Fitting an antibody to the charged and nonpolar surface of Cmr5

A surface that mixes acids, bases and nonpolar groups poses an awkward problem: a binder must pair with each charge without crowding its like, and replace the hydrogen bonds it takes from water. The target here was such a surface on the CRISPR type III-B/RAMP module-associated protein Cmr5, from Paenibacillaceae. All structures and binding outcomes were computed, and only experiments could confirm them.

Target sequence: MISSEKRYAQAAYSSMTDGFDPKDAAVFGTICHQFPSMVRLNGLRLTAIFYDAKASASDSSVRSKAYSRYCKYMEQALELQGVRLSEFVNSPACDSIRYRLLSRQALAASIWFKRYAEAILKVDAEAQEVDA

Starting antibody Fv: VH: EVQLQESGPSLVKPSQTLSLTCSVTGDTVTRDYWSWIRKFPGNKLEYMGYIDFDGDVNYHPSLKSRISITRDTSKNQHYLQLSSVTTEDTATYYCANRNGTYWGEGTLVTVSA VL: DIVLTQSPATLSVTPGDSVSLSCRASQSVSGLLHWYQQKSHESPRLLIKYALELLSGIPSRFSGSGSGTDFTLSINSVETEDFGMYFCQQVKKWPYTFGGGTKLEIK

Co-folded model of the target and the binder:
């Protein structure tokens, strides 16, 4: 058994090392910095919808690929590998108690993604301050 | 609409490799997972494994030494290989997506000497 | 692995009866449980996802309830087309597992 923090760290690390294309580093790192800010401003539900919509864009861009990858490993960190985060948070199975817990967990996990984006990908938060 | 179709031999001899193809047509979700599931005689279902949009696989632990799931994205096909089969691998084999909203018709594979 | 125990194994009813099918998990699956129907010579059909959410196109006589470890699929006023096998599936923890099934048959 592993702690929640270890699970978050493992998911974040894998997102940047397992089959990761170094050309995607700038875009992926930006997405890592964006997530916790968006959750704080708009809540988890809207953030999950936004990330999933960007991931599902039909342009097959570096950006849509990066959003898909972030969703995958965030879902892994949250023990939601069998489901899509955007679907679960909007489902009746995600009541207010579960939603609050999941939001705290998502924020905690997102900090590991930020830290590894800085340490592994060398993507600095200062360069990505421009709001979407 | 999305359609899935399994294809491959219906009879395989013990110790051989079972090889199946899943052909996918229609609009697919870019980040879906593609799964192989089998139904044994007696109505027991087993989730064998899946391959995701990154090409990463996850296999049922009891099958890990014998199973391979691969894909060819240019053909929209996913493949199951199960090596060293025995009569206990006789089952109806299905391909499906992650959410279970799309299933193939299934193909019965009999392992018999 | 998370074991899903479905009961009863067989349920014999007359069309018009209302029934409940049980699925019990060996540990909490946090609502990450789906229900499938499989009729003879057909592929499984997803009825309910996340324990409670009825899929589009599924008749409203079907409903799901439960959370944690105890889940129920209910069918109000069974119709002749409802006879067949019903399976629950958990997607909380790998490997994902299915219940042993409940056969709904005509009395």
């Amino acid at each position: 058994m592993i702690s929640s923090e270890k699970r978050y760290a493992q998911a974040a690390y894998s997102s940047m090392t397992d089959g990761f294309d170094p050309k995607d580093a700038a875009v992926f790192g930006t997405i890592c910095h964006q997530f916790p800010s968006m959750v704080r401003l708009n809540g988890l539900r809207l953030t999950a919808i936004f990330y999933d919509a960007k991931a599902s864009a039909s342009d097959s861009s570096v950006r849509s690929k990066a959003y898909s990858r972030y969703c995958k490993y965030m879902e892994q960190a949250l023990e939601l590998q069998g489901v899509r985060l955007s679907e679960f948070v909007n489902s009746p199975a995600c009541d207010s108690i579960r939603y609050r817990l999941l939001s705290r967990q998502a924020l905690a996990a997102s900090i590991w993604f930020k830290r590894y984006a800085e340490a592994i990908l060398k993507v600095d938060a200062e360069a990505q301050e421009v709001d979407a | 609409e999305v359609q899935l179709q399994e294809s491959g031999p219906s009879l395989v001899k013990p110790s051989q490799t079972l090889s199946l193809t899943c052909s996918v047509t229609g609009d697919t979700v870019t980040r879906d997972y593609w799964s192989w599931i089998r139904k044994f005689p007696g109505n027991k279902l087993e989730y064998m494994g899946y391959i995701d949009f990154d090409g990463d696989v996850n296999y049922h632990p009891s099958l890990k030494s014998r199973i391979s799931i691969t894909r060819d994205t240019s053909k929209n096909q996913h493949y199951l290989q199960l090596s060293s089969v025995t009569t206990e691998d006789t089952a109806t084999y299905y391909c499906a997506n992650r959410n279970g909203t799309y299933w193939g018709e299934g193909t019965l594979v009999t392992v018999s000497a | 692995d998370i074991v899903l125990t479905q009961s009863p194994a067989t349920l014999s009813v007359t069309p018009g009866d209302s029934v409940s099918l049980s699925c019990r998990a060996s540990q909490s699956v946090s609502g990450l449980l789906h229900w499938y129907q499989q009729k003879s010579h057909e592929s499984p059909r997803l009825l309910i996802k996340y324990a409670l959410e009825l899929l589009s196109g599924i008749p409203s006589r079907f409903s799901g309830s439960g959370s944690g470890t105890d889940f129920t699929l209910s069918i109000n006023s069974v119709e002749t087309e409802d006879f067949g096998m019903y399976f629950c599936q958990q997607v909380k923890k790998w490997p994902y597992t299915f219940g042993g099934g409940t056969k709904l048959e005509i009395k």

Binder residues are marked HC (heavy chain) or LC (light chain), and unmarked residues are the target's. Numbering is sequential along each chain. Each design was built on the running best.

The first design combined HC D32→E in CDR-H1, where the aspartate had no steady contact, with LC G31→V in CDR-L1, where the glycine grazed A93. With these mutations, binding was predicted to be far better, and both were kept. The valine packed against F88, A93 and R98, while the glutamate just reached R84. Covering nonpolar surface probably helped, though the credit could not be divided.

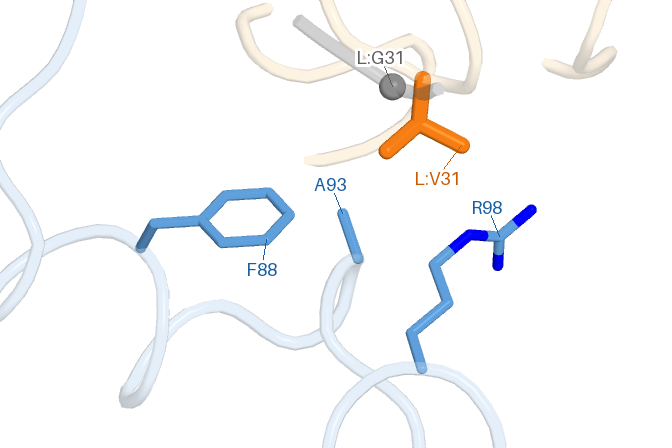
LC G31→V is shown with F88, A93 and R98, the old side chain in gray, the new in orange and target residues in blue. Each close-up shows one of several predicted models, with close polar atoms joined by dashes; only those that persist from model to model count as bonds in the text.

Next came HC Y33→W and HC R98→H. The tyrosine had brushed K72 and Q81; the CDR-H3 arginine had hydrogen-bonded to the backbone of Q81 and V83 and lain against G82. Predicted affinity declined sharply from the running best, and the pair was dropped. The antibody shifted, with the tryptophan on L46 and F50 and the histidine scarcely reaching L46. Added bulk or lost backbone bonds may have unseated it.

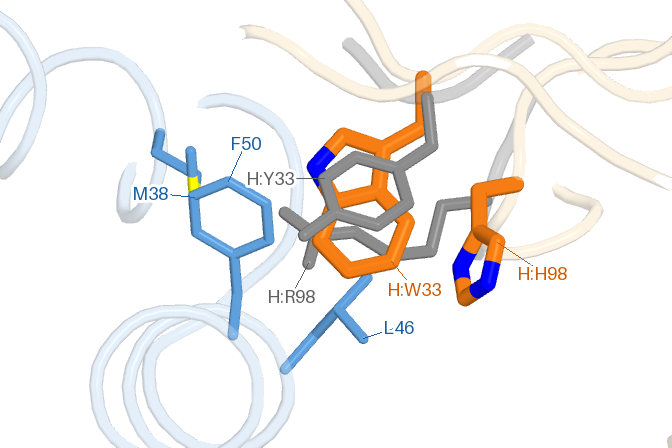
HC R98→H and HC Y33→W appear with M38, L46 and F50, the old binder laid onto the new pose.

LC S30→G removed a serine that skimmed target R98, and LC L52→D replaced a CDR-L2 leucine resting on P92 and A93. According to the model, these mutations greatly diminished binding, so neither stayed. The glycine made no steady contact, the aspartate only grazed A93, and LC E53 lost its hydrogen bond to S91. A carboxylate was probably a poor match for this nonpolar patch.

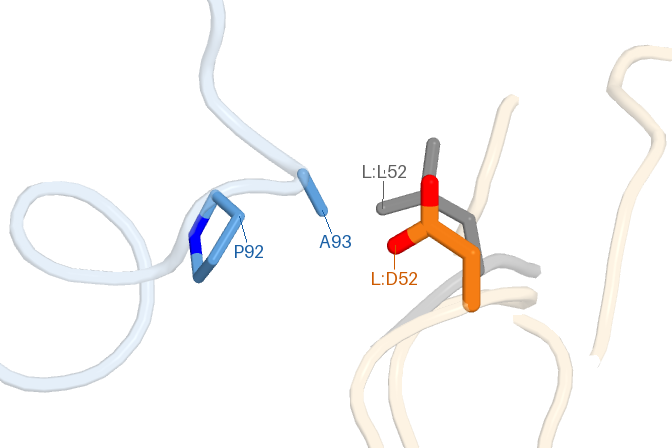
LC L52→D is shown beside P92 and A93.

HC Y33→Q revisited the tyrosine near K72 and Q81, alongside LC E53→I, at a glutamate that bonded to S91 and packed on P92. For this variant, computed affinity fell steeply, and it was discarded. No reliable pose emerged, so contacts could not explain the loss, although isoleucine cannot make the glutamate's hydrogen bond.

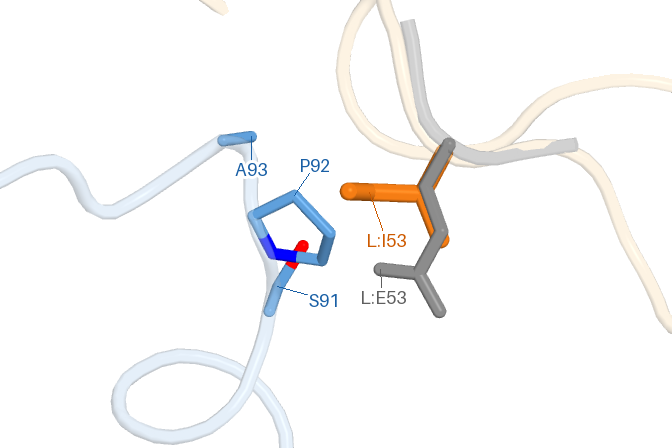
LC E53→I appears with S91, P92 and A93, the variant laid onto the earlier design's pose.

HC D54→T altered a CDR-H2 aspartate salt-bridged to R69 and K72, while LC L52→M altered the leucine on P92 and A93. Binding was expected to be comparable, and the running best stood. Threonine hydrogen-bonded to K72, and methionine preserved the leucine's packing. Both apparently made adequate substitutes, unless their effects cancelled.

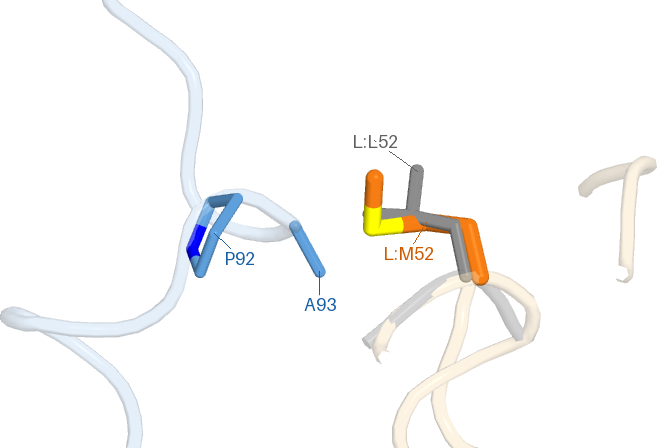
LC L52→M is shown against P92 and A93.

The next design paired HC T30→P, at a threonine without steady contacts, with HC R31→N. That arginine had a salt bridge to target D52, packing on A55 and a backbone hydrogen bond to R84, whose positive charge lay close to its own. Predicted affinity improved on the running best, and both mutations were carried forward. Proline packed on S56, while asparagine touched its surroundings only lightly. New packing and relief of repulsion may have outweighed the lost salt bridge.

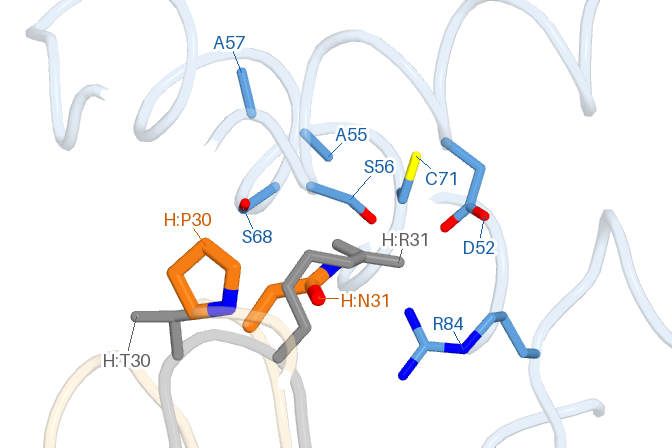
HC R31→N and HC T30→P are shown among target residues including D52, A55, S56 and R84.

HC N31→G then removed that asparagine from beside target D52, A55, S56, S68 and R84, and LC V31→Y enlarged the valine on F88 and A93. The model indicated much weaker binding, and both were rejected. The complex had no dependable pose. Tyrosine may have been too large, or glycine may have loosened CDR-H1.

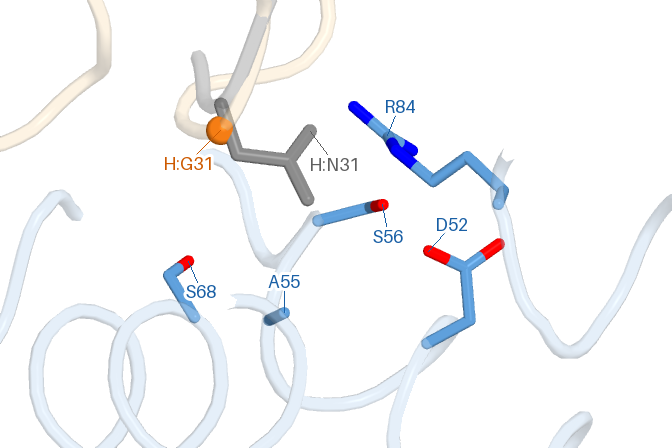
HC N31→G is shown near target D52, A55, S56, S68 and R84.

HC P30→A changed the proline on S56, and HC N99→S shortened a CDR-H3 asparagine that faintly contacted E87. Computed affinity stayed about level, leaving the running best unchanged. Alanine formed a backbone-to-backbone hydrogen bond with S56, and serine had no steady partner. Unlike proline, alanine has a backbone NH to donate, so bonding may have replaced packing.

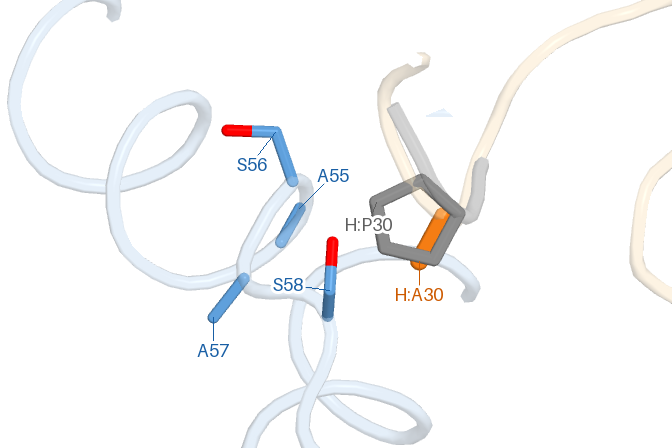
HC P30→A appears with A55, S56, A57 and S58.

HC E32→R and HC D52→S replaced acids that by now formed salt bridges with R84 and K72, respectively. With both mutations, binding was predicted to be far poorer, and neither was retained. The model found no convincing pose. Removing acids from basic partners, and facing R84 with another arginine, plausibly spoiled the charge match.

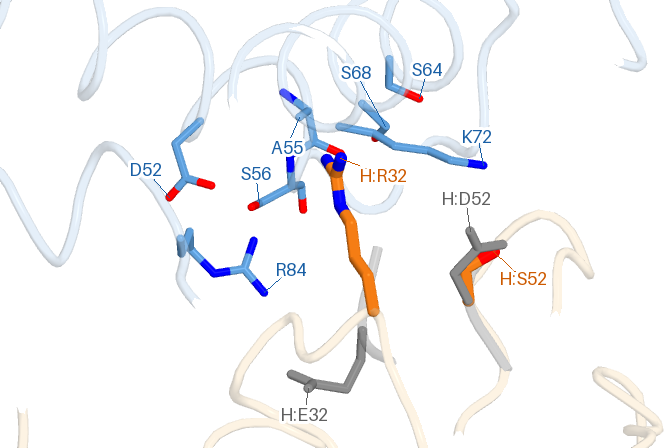
HC E32→R and HC D52→S appear near K72 and R84, the variant laid onto the earlier design's pose.

HC V29→R, at a CDR-H1 valine packed on S56, was combined with HC N99→S, again at the asparagine near E87. Predicted affinity improved, making this the running best. The arginine formed a salt bridge with target D52 and packed along R84 despite their like charges; serine made no steady contact. The bridge was the likelier cause, since the serine had already appeared in a level design. The neighboring HC E32 perhaps offset the repulsion.

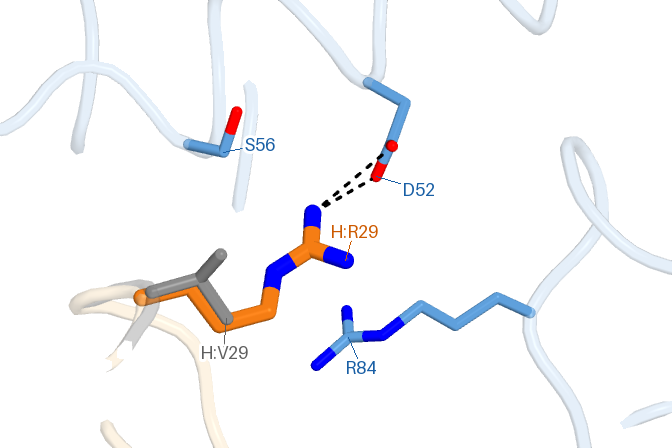
HC V29→R is shown with target D52, S56 and R84.

HC T28→S changed a threonine with no steady partner, and LC K92→R a CDR-L3 lysine that barely reached E79. The model suggested little effect on binding, so neither was adopted. Serine remained unengaged, while arginine packed against E79 and formed a salt bridge. An exposed ion pair may only repay the cost of shedding water.

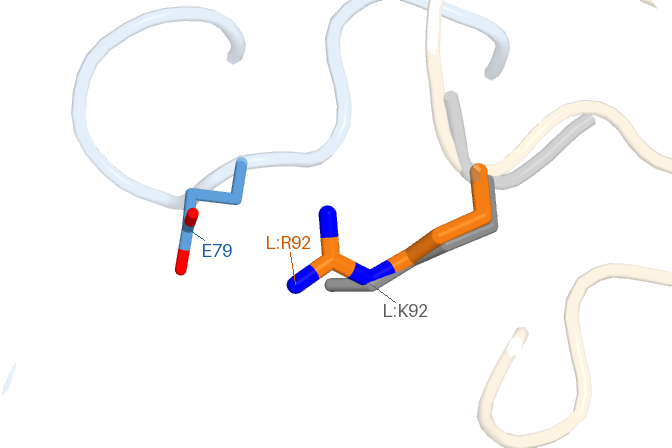
LC K92→R is shown beside E79.

HC P30→I replaced the proline on S56, and HC R98→S the arginine that held the Q81–V83 backbone. For this variant, predicted affinity fell, and it was set aside. Isoleucine packed on S56 and S60, but serine made no steady contact, and LC Y96 lost its hydrogen bond and packing with G82. A weaker hold on that target loop was the likely cost.

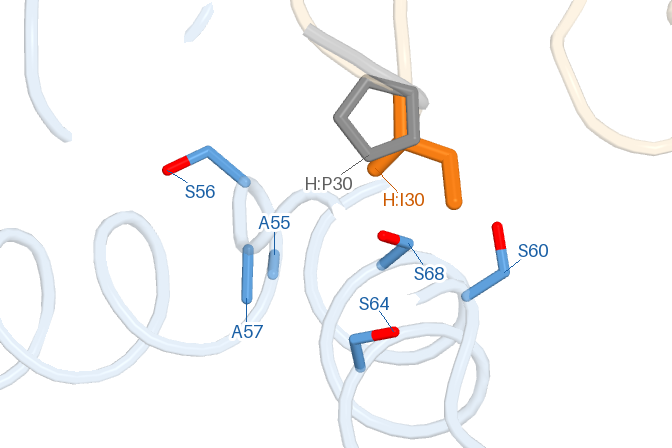
HC P30→I appears with the A55–A57 stretch, S60, S64 and S68.

HC N31→H changed the asparagine whose backbone now bonded to R84, while LC V91→Y enlarged a CDR-L3 valine skimming G82 and V83. Binding was expected to be far poorer, and both were dropped. Histidine hydrogen-bonded to S68 and the A55 backbone and packed on S64, K65 and S68; tyrosine packed on G82. These added contacts did not explain the loss, though the R84 bond disappeared and HC R98 now lay near R84's like charge.

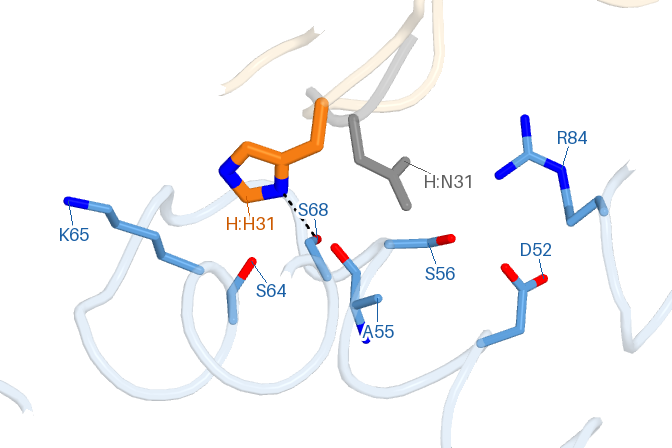
HC N31→H is shown among target residues including A55, S64, K65, S68 and R84.

LC K49→H replaced a framework lysine salt-bridged to E87, and LC L52→Y the leucine on P92 and A93. Computed affinity declined, so the running best remained. Histidine hardly reached E87, tyrosine packed only on A93, and the bonds from HC R98 to V83 and LC E53 to S91 vanished. The shorter, mostly neutral histidine and the rigid tyrosine ring could each have contributed.

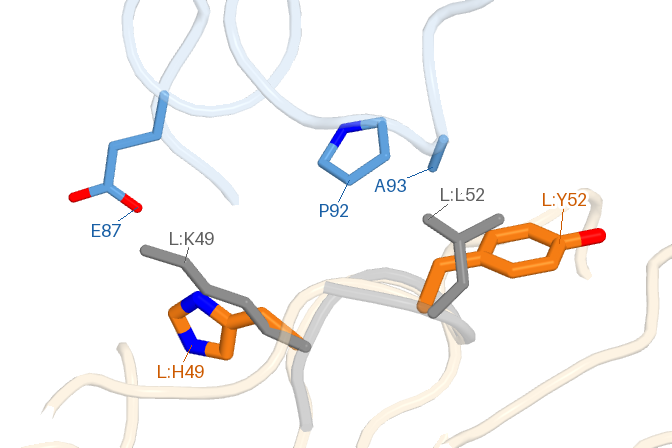
LC L52→Y and LC K49→H appear with E87, P92 and A93.

LC S30→Q changed the serine near target R98, and LC Y50→S a CDR-L2 tyrosine that packed on V83, F88 and S91 and hydrogen-bonded to E87. According to the model, binding was about unchanged, and neither was kept. Glutamine found no steady partner, and serine touched the target only lightly. New packing by LC L32 on V83, LC V91 on G82 and HC F53 on R69 may have compensated.

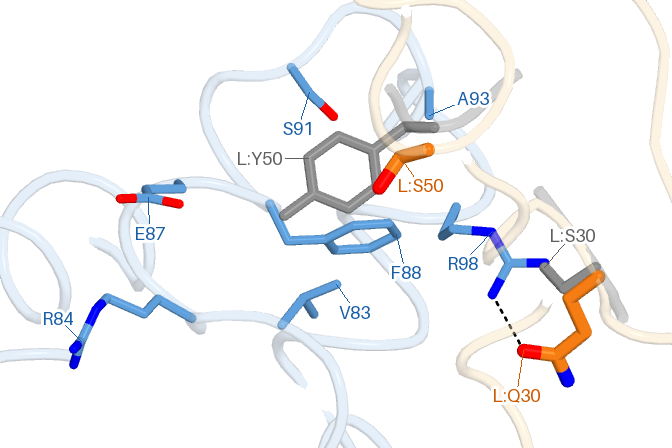
LC Y50→S and LC S30→Q are shown with target residues including V83, E87, F88 and R98.

The overall best was the design that introduced HC V29→R. It also carried HC T30→P, HC R31→N, HC D32→E, HC N99→S and LC G31→V, and was predicted to bind far better than the starting antibody, with a confidently modelled interface.

Final sequence: VH: EVQLQESGPSLVKPSQTLSLTCSVTGDTRPNEYWSWIRKFPGNKLEYMGYIDFDGDVNYHPSLKSRISITRDTSKNQHYLQLSSVTTEDTATYYCANRSGTYWGEGTLVTVSA VL: DIVLTQSPATLSVTPGDSVSLSCRASQSVSVLLHWYQQKSHESPRLLIKYALELLSGIPSRFSGSGSGTDFTLSINSVETEDFGMYFCQQVKKWPYTFGGGTKLEIK

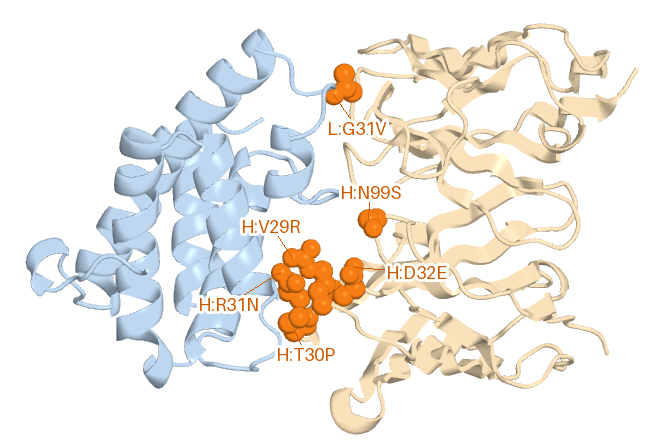
The whole final complex is shown with the target pale blue, the binder pale orange and side chains that differ from the start as orange spheres.

The predictions favored matched charges: arginine at HC 29 for target D52, glutamate at HC 32 for R84, CDR-H2 acids around R69 and K72 (with threonine tolerated at HC 54), and lysine at LC 49 for E87. HC R98 and LC Y96 held the Q81–V83 backbone, and LC E53 bonded to S91. The F88, P92 and A93 patch suited moderate nonpolar side chains, valine at LC 31 and leucine or methionine at LC 52. Proline or alanine suited HC 30, and asparagine HC 31.

Because mutations came in pairs, individual blame remained uncertain. Still, the predictions argued against replacing HC Y33 or HC R98, stripping the acids from HC 32 and HC 52, putting aspartate at LC 52, or placing tyrosine at LC 31, LC 52 or LC 91.